User: What is the target, and where is the site?

Advisor: It is a Dabb family protein from Microbacteriaceae, possibly just one domain. The site spans helical surfaces and neighboring loops.

User: The target sequence is MTTASERLHTELLEVGVERFTSSTYKPGPVLHIVLFRFDDGVQHNRRDHAVASFHMLAQSERDGRPYIESIVSGAQLSGEDGANDYEYGFVVRFGSLGDRNYYVGEPIITDPRHYDTLHAAFKKEIGPLLRPQDGVQVMDFLPDPHRRDARRAYK

The starting nanobody is QVQLQESGGGLVQAGGSLRLSCAVSGSFFAIVLTDWYRQAPGKQRELVASLTSFGSTNYADSVKGRFTITRDNAKNTVYLQMNSLKPEDTAVYYCHAHILRLGGPRRISQYWGQGTQVTVSS

How should I read your answers?

Advisor: All structures and binding changes come from computation, with nothing measured in the lab. Numbering runs sequentially along each chain, without an antibody scheme. Swaps are in the binder, and each step is compared with the reference, the best design so far.

User: Is V32L/I108M an upgrade over the starting design?

Advisor: No, it is a large predicted downgrade, with no reliable pose. In the reference, V32 in CDR1 grazes target M56 and L118. I108 in CDR3 rests against target M56, Q59 and L118, with backbone hydrogen bonds to Q59 and E61. Longer side chains may crowd this patch, but either swap could be responsible.

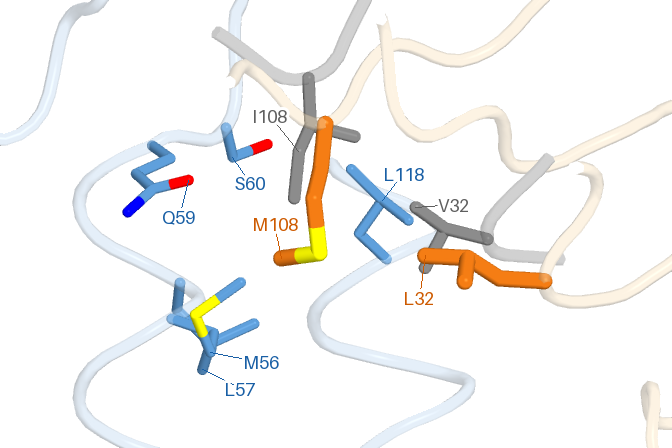
V32L/I108M near target M56, Q59 and L118, with old side chains gray, new ones orange and target residues blue. The close-ups each come from a single predicted structure, whose polar contacts are dashed; the text counts only contacts that most of the models share.

User: Suppose someone swaps in R107K. Would that be an upgrade?

Advisor: No, a predicted downgrade. R107 in CDR3 lies against target E61 and P66. Lysine gains a salt bridge to E61, and binder L33 picks up target L118, but the P66 contact goes. Arginine's broad, flat end may matter more than the charge pair.

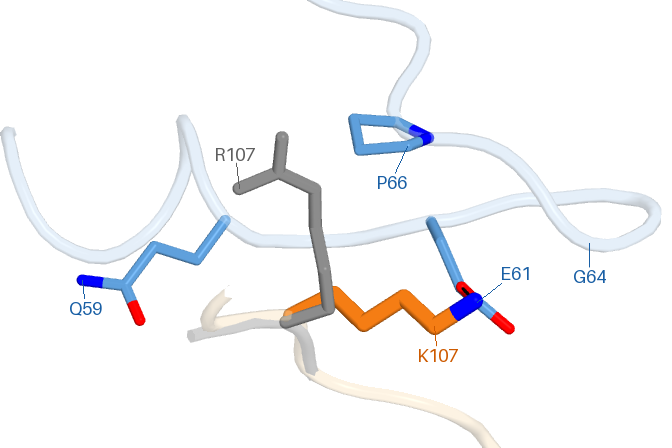
R107K beside target E61 and P66.

User: F54Y would impair recognition of the target. True?

Advisor: True, predicted recognition is badly impaired. F54 in CDR2 leans on target H49, while the tyrosine variant has no trustworthy placement. The contacts don't explain why one hydroxyl costs so much.

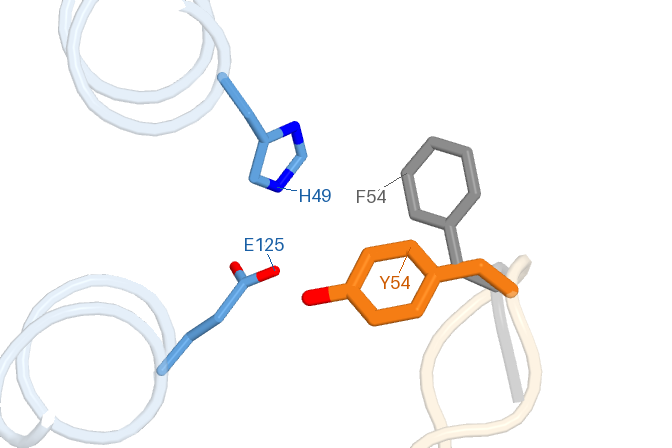
F54Y overlaid on the earlier pose, near target H49 and E125.

User: I need a binder at least as good as the reference. Does R106G/I108D clear that bar?

Advisor: No, it is predicted to fall far short, without a dependable pose. R106 in CDR3 only brushes target Q59, and glycine could loosen the loop. Aspartate brings a charge to I108's largely hydrophobic patch. Both are plausible causes.

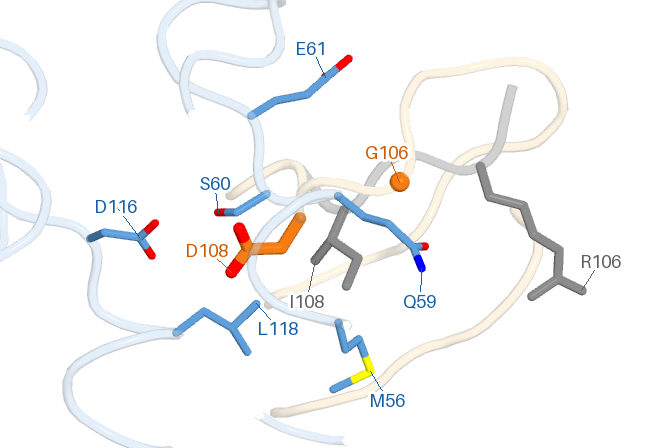
R106G/I108D overlaid on the earlier pose, near target M56, Q59 and L118.

User: Should F54S go into the affinity-maturation round?

Advisor: No, it is predicted to undermine binding severely, and no convincing complex emerges. Serine is probably too small to replace the ring against target H49.

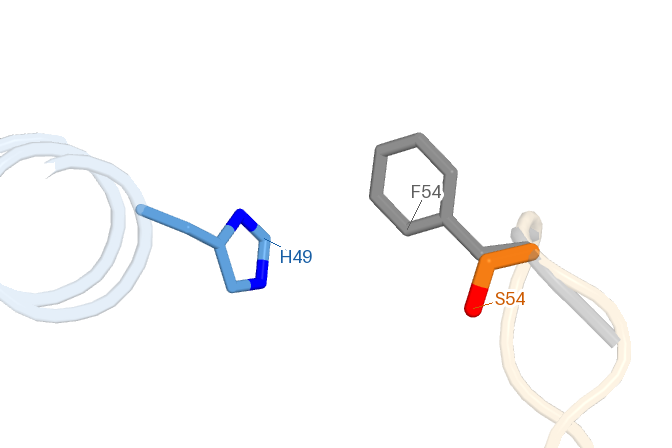
F54S overlaid on the earlier pose, beside target H49.

User: Is Q110N an upgrade for binding?

Advisor: Yes, a predicted upgrade, and it becomes the reference. Q110 in CDR3 hydrogen-bonds to target Y102 and T117, whereas the shorter asparagine bonds to the backbone of target E61. Binder H96 now touches and hydrogen-bonds to target T117, and binder L33 meets target L118. The shorter amide may let its neighbors settle closer.

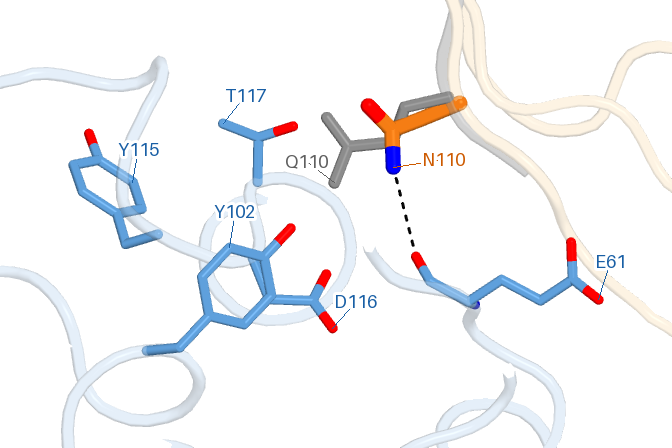
Q110N among target E61, Y102 and T117.

User: Suppose N58T goes in. Would that improve binding?

Advisor: No, the prediction is more of a wash, so the reference stands. Both residues at this CDR2 position only skim target K124, so little changes.

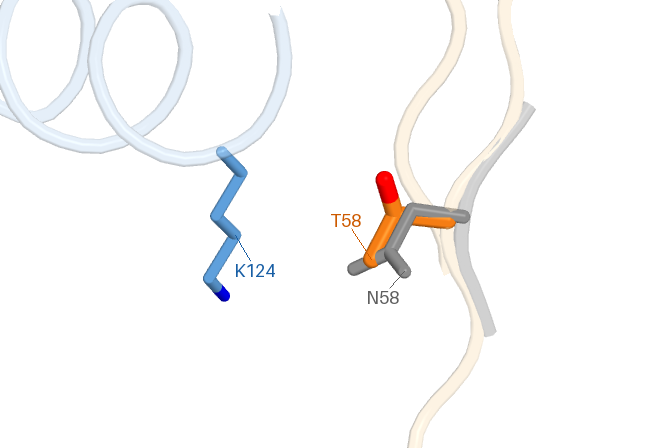
N58T beside target K124.

User: F54S/R107K would impair recognition. True?

Advisor: True, the predicted loss is large, with no reliable pose. The pair removes the ring on target H49 and the arginine on target E61 and P66. Each swap hurt alone earlier, and having N110 doesn't rescue them.

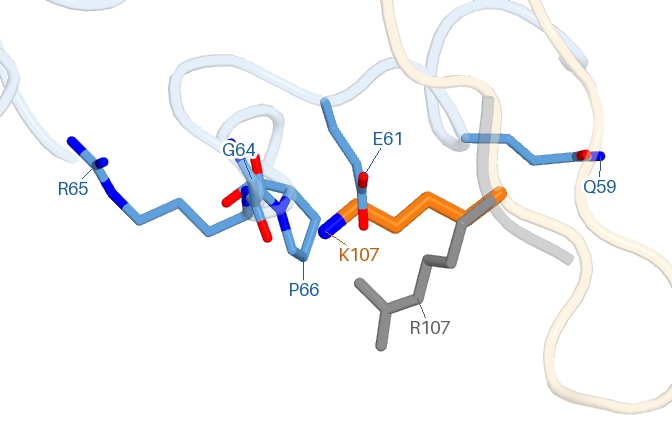
R107K overlaid on the earlier pose, near target E61 and P66.

User: Does I108Q at least match the reference?

Advisor: No, its predicted binding falls far short, and its placement is uncertain. This swap isolates position 108. Glutamine could in principle keep the backbone bonds, so the likely loss is isoleucine's branched, nonpolar fit against target M56, Q59 and L118.

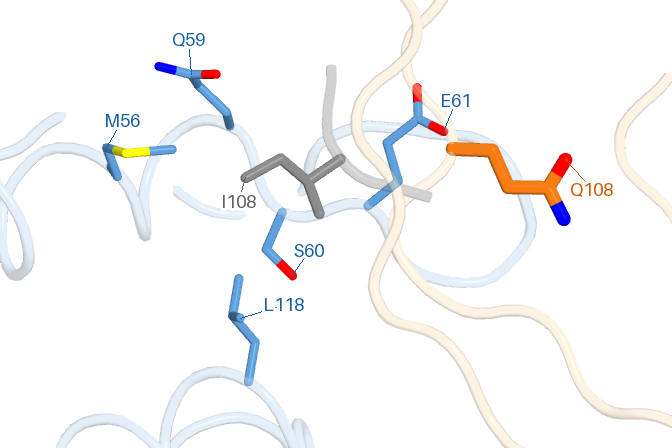
I108Q overlaid on the earlier pose, near target M56, Q59 and L118.

User: Does F54W belong in the maturation round?

Advisor: Yes, it is predicted to boost binding and becomes the reference. Tryptophan keeps phenylalanine's contact with target H49, extends to M56 and E125, and hydrogen-bonds to H49 and E125. Binder V32 also settles against target M56, and binder S56 against target E125. Given tyrosine's result, the indole's particular shape and NH probably matter beyond being aromatic and polar.

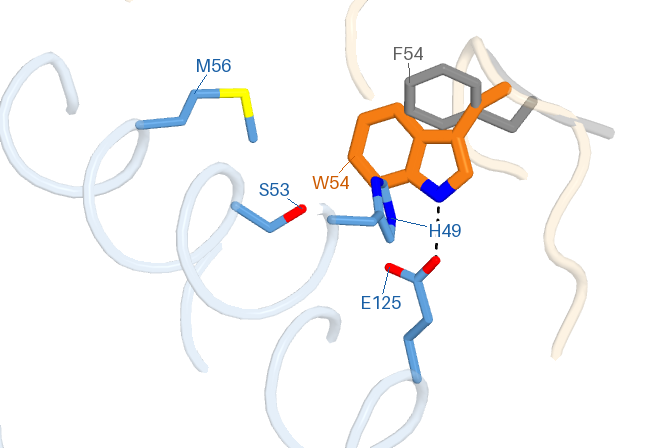
F54W among target H49, M56 and E125.

User: Is H98I an upgrade over that design?

Advisor: No, a steep predicted downgrade, with no credible pose. H98 in CDR3 hydrogen-bonds to target T117 and the L118 backbone while resting on L118. Isoleucine's side chain cannot form such bonds, which likely explains the loss.

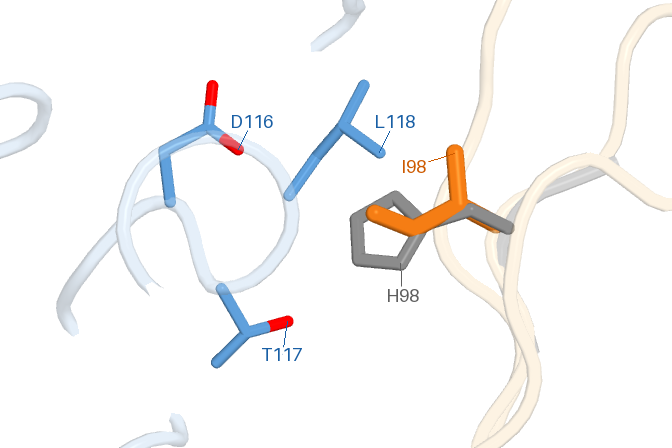
H98I overlaid on the earlier pose, near target T117 and L118.

User: Suppose someone tries S109K. Would binding improve?

Advisor: No, it is a predicted downgrade. S109 in CDR3 hydrogen-bonds to target E61, which lysine hardly reaches despite its opposite charge. Binder N110 also loses its bond to that residue's backbone, though binder R106 gains contact with target Q59. A short hydrogen-bonding group seems to fit better.

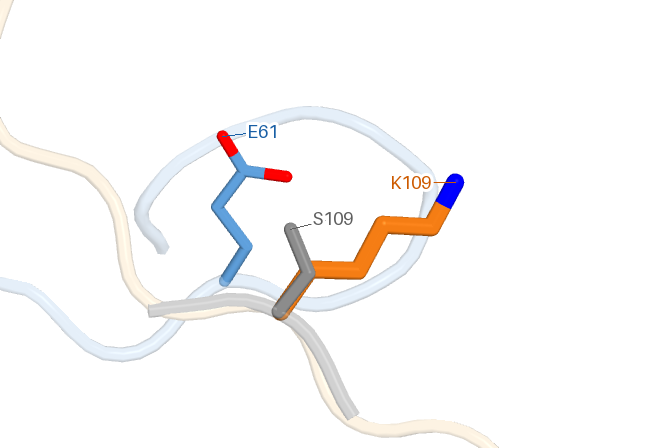
S109K beside target E61.

User: N58E/L100P would impair recognition. True?

Advisor: True, predicted recognition weakens. N58 by now rests on target K124, and glutamate does the same without a salt bridge. L100 in CDR3 grazes target Q59, while proline makes no lasting contact. Binder W54 loses its hydrogen bond to target H49, and binder S56 leaves target E125. Neither swap can be singled out.

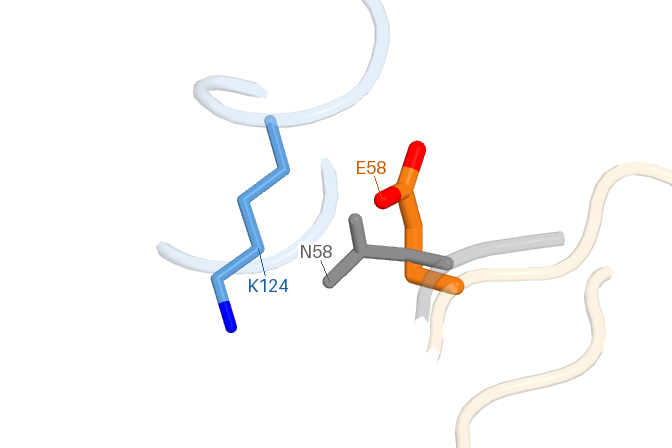
N58E beside target K124.

User: I need to match the reference or beat it. Does R106P/S109Y manage that?

Advisor: No, it is predicted to fall far below, with no settled pose. Proline replaces a light touch on target Q59 and may distort CDR3, while bulky tyrosine replaces the serine bonded to target E61. Their effects can't be separated.

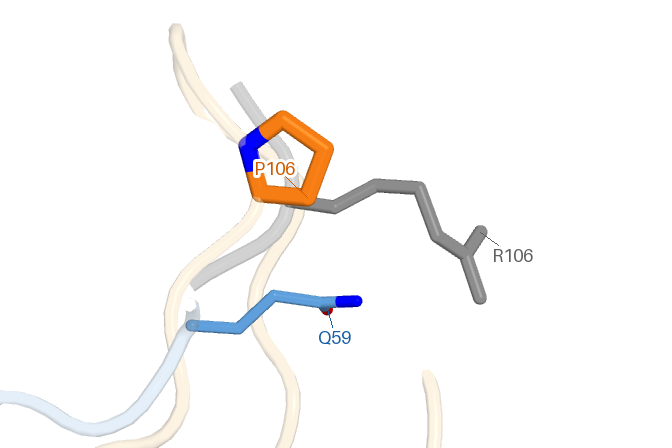
R106P overlaid on the earlier pose, beside target Q59.

User: Should F28I/T52Y go into the round?

Advisor: Yes, the pair boosts predicted binding and becomes the reference. Position 28 in CDR1 has no stable target contact before or after. T52 in CDR2 only brushes target E125, but tyrosine lies against target A121 and E125 and hydrogen-bonds to the A121 and F122 backbone. Binder S56 gains a hydrogen bond to target E125, and binder H98 gains packing against target T117. The contacts point to tyrosine, though the swaps come together.

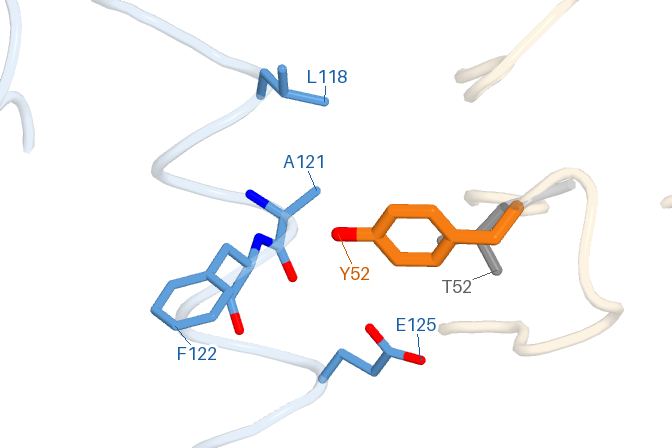
T52Y among target A121, F122 and E125.

User: Is Y52N an upgrade over this reference?

Advisor: No, a large predicted downgrade. Asparagine keeps none of tyrosine's contacts, and the binder shifts. Its V32 and W54 leave target M56, and its L47 leaves target K124. This suggests that the long ring helps anchor the pose.

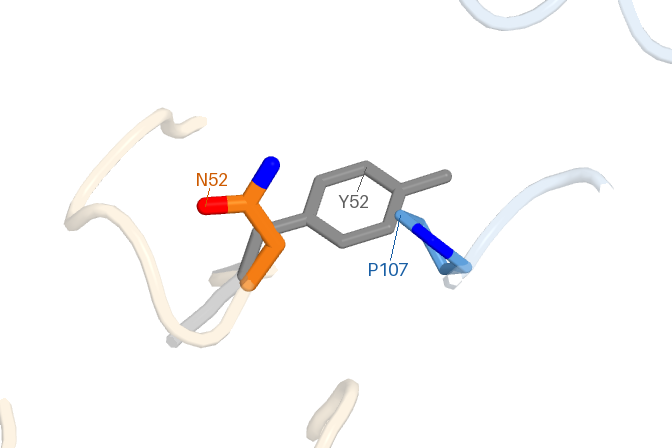
Y52N near target P107, with the old binder overlaid on the new pose.

User: Suppose R106S is swapped in. Is that an upgrade?

Advisor: No, a predicted downgrade. R106 now lies against target Q59, whereas serine only grazes target D48. Binder H96 and H98 both lose packing against target T117, so arginine may help seat CDR3.

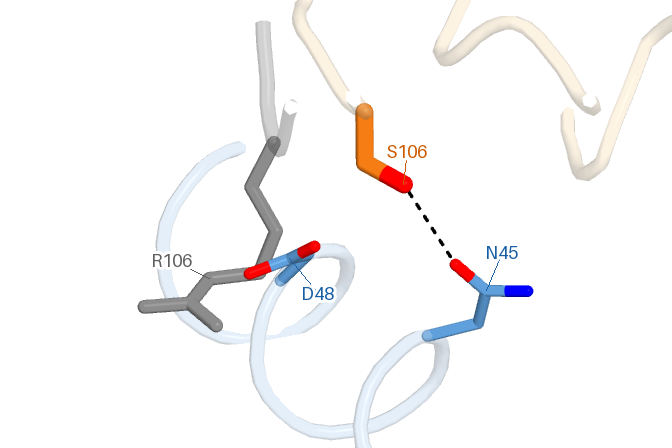
R106S near target N45 and D48, with the old binder overlaid on the new pose.

User: Which design is best overall?

Advisor: The one carrying F28I/T52Y/F54W/Q110N, which has a confidently modelled interface and far better predicted binding than the start.

Its sequence is QVQLQESGGGLVQAGGSLRLSCAVSGSIFAIVLTDWYRQAPGKQRELVASLYSWGSTNYADSVKGRFTITRDNAKNTVYLQMNSLKPEDTAVYYCHAHILRLGGPRRISNYWGQGTQVTVSS

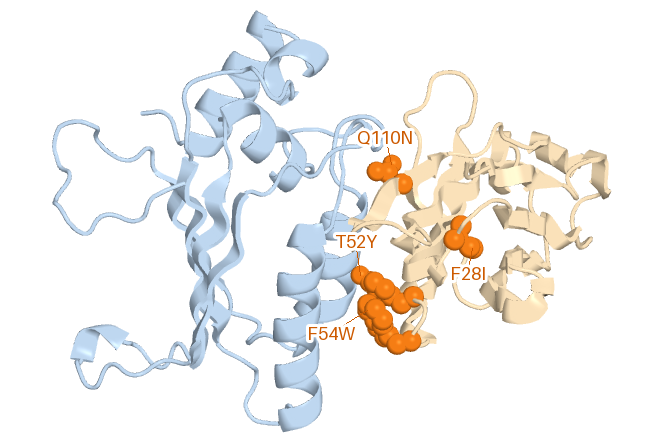
The final complex, with the target pale blue, the binder pale orange and changed side chains as orange spheres.

User: What does this target want from a binder?

Advisor: In CDR2, the predictions favor Y52 against the target's A121 to E125 stretch and W54 spanning target H49, M56 and E125. In CDR3, they favor nonpolar I108 against target M56 and L118, H98 bonding to target T117, and short, polar S109 and N110 at target E61. Arginines suit positions 106 and 107, against target Q59 and P66 respectively. Binder framework residues Y37, R45 and W112 also meet target P112, though no step tests them.

The predictions argue against small side chains at binder positions 52, 54 and 106, tyrosine at 54, a polar residue at 108 and isoleucine at 98. They also disfavor lysine at 107 or 109, even with acidic target E61 nearby, suggesting that shape and hydrogen-bond placement count for more here than opposite charge.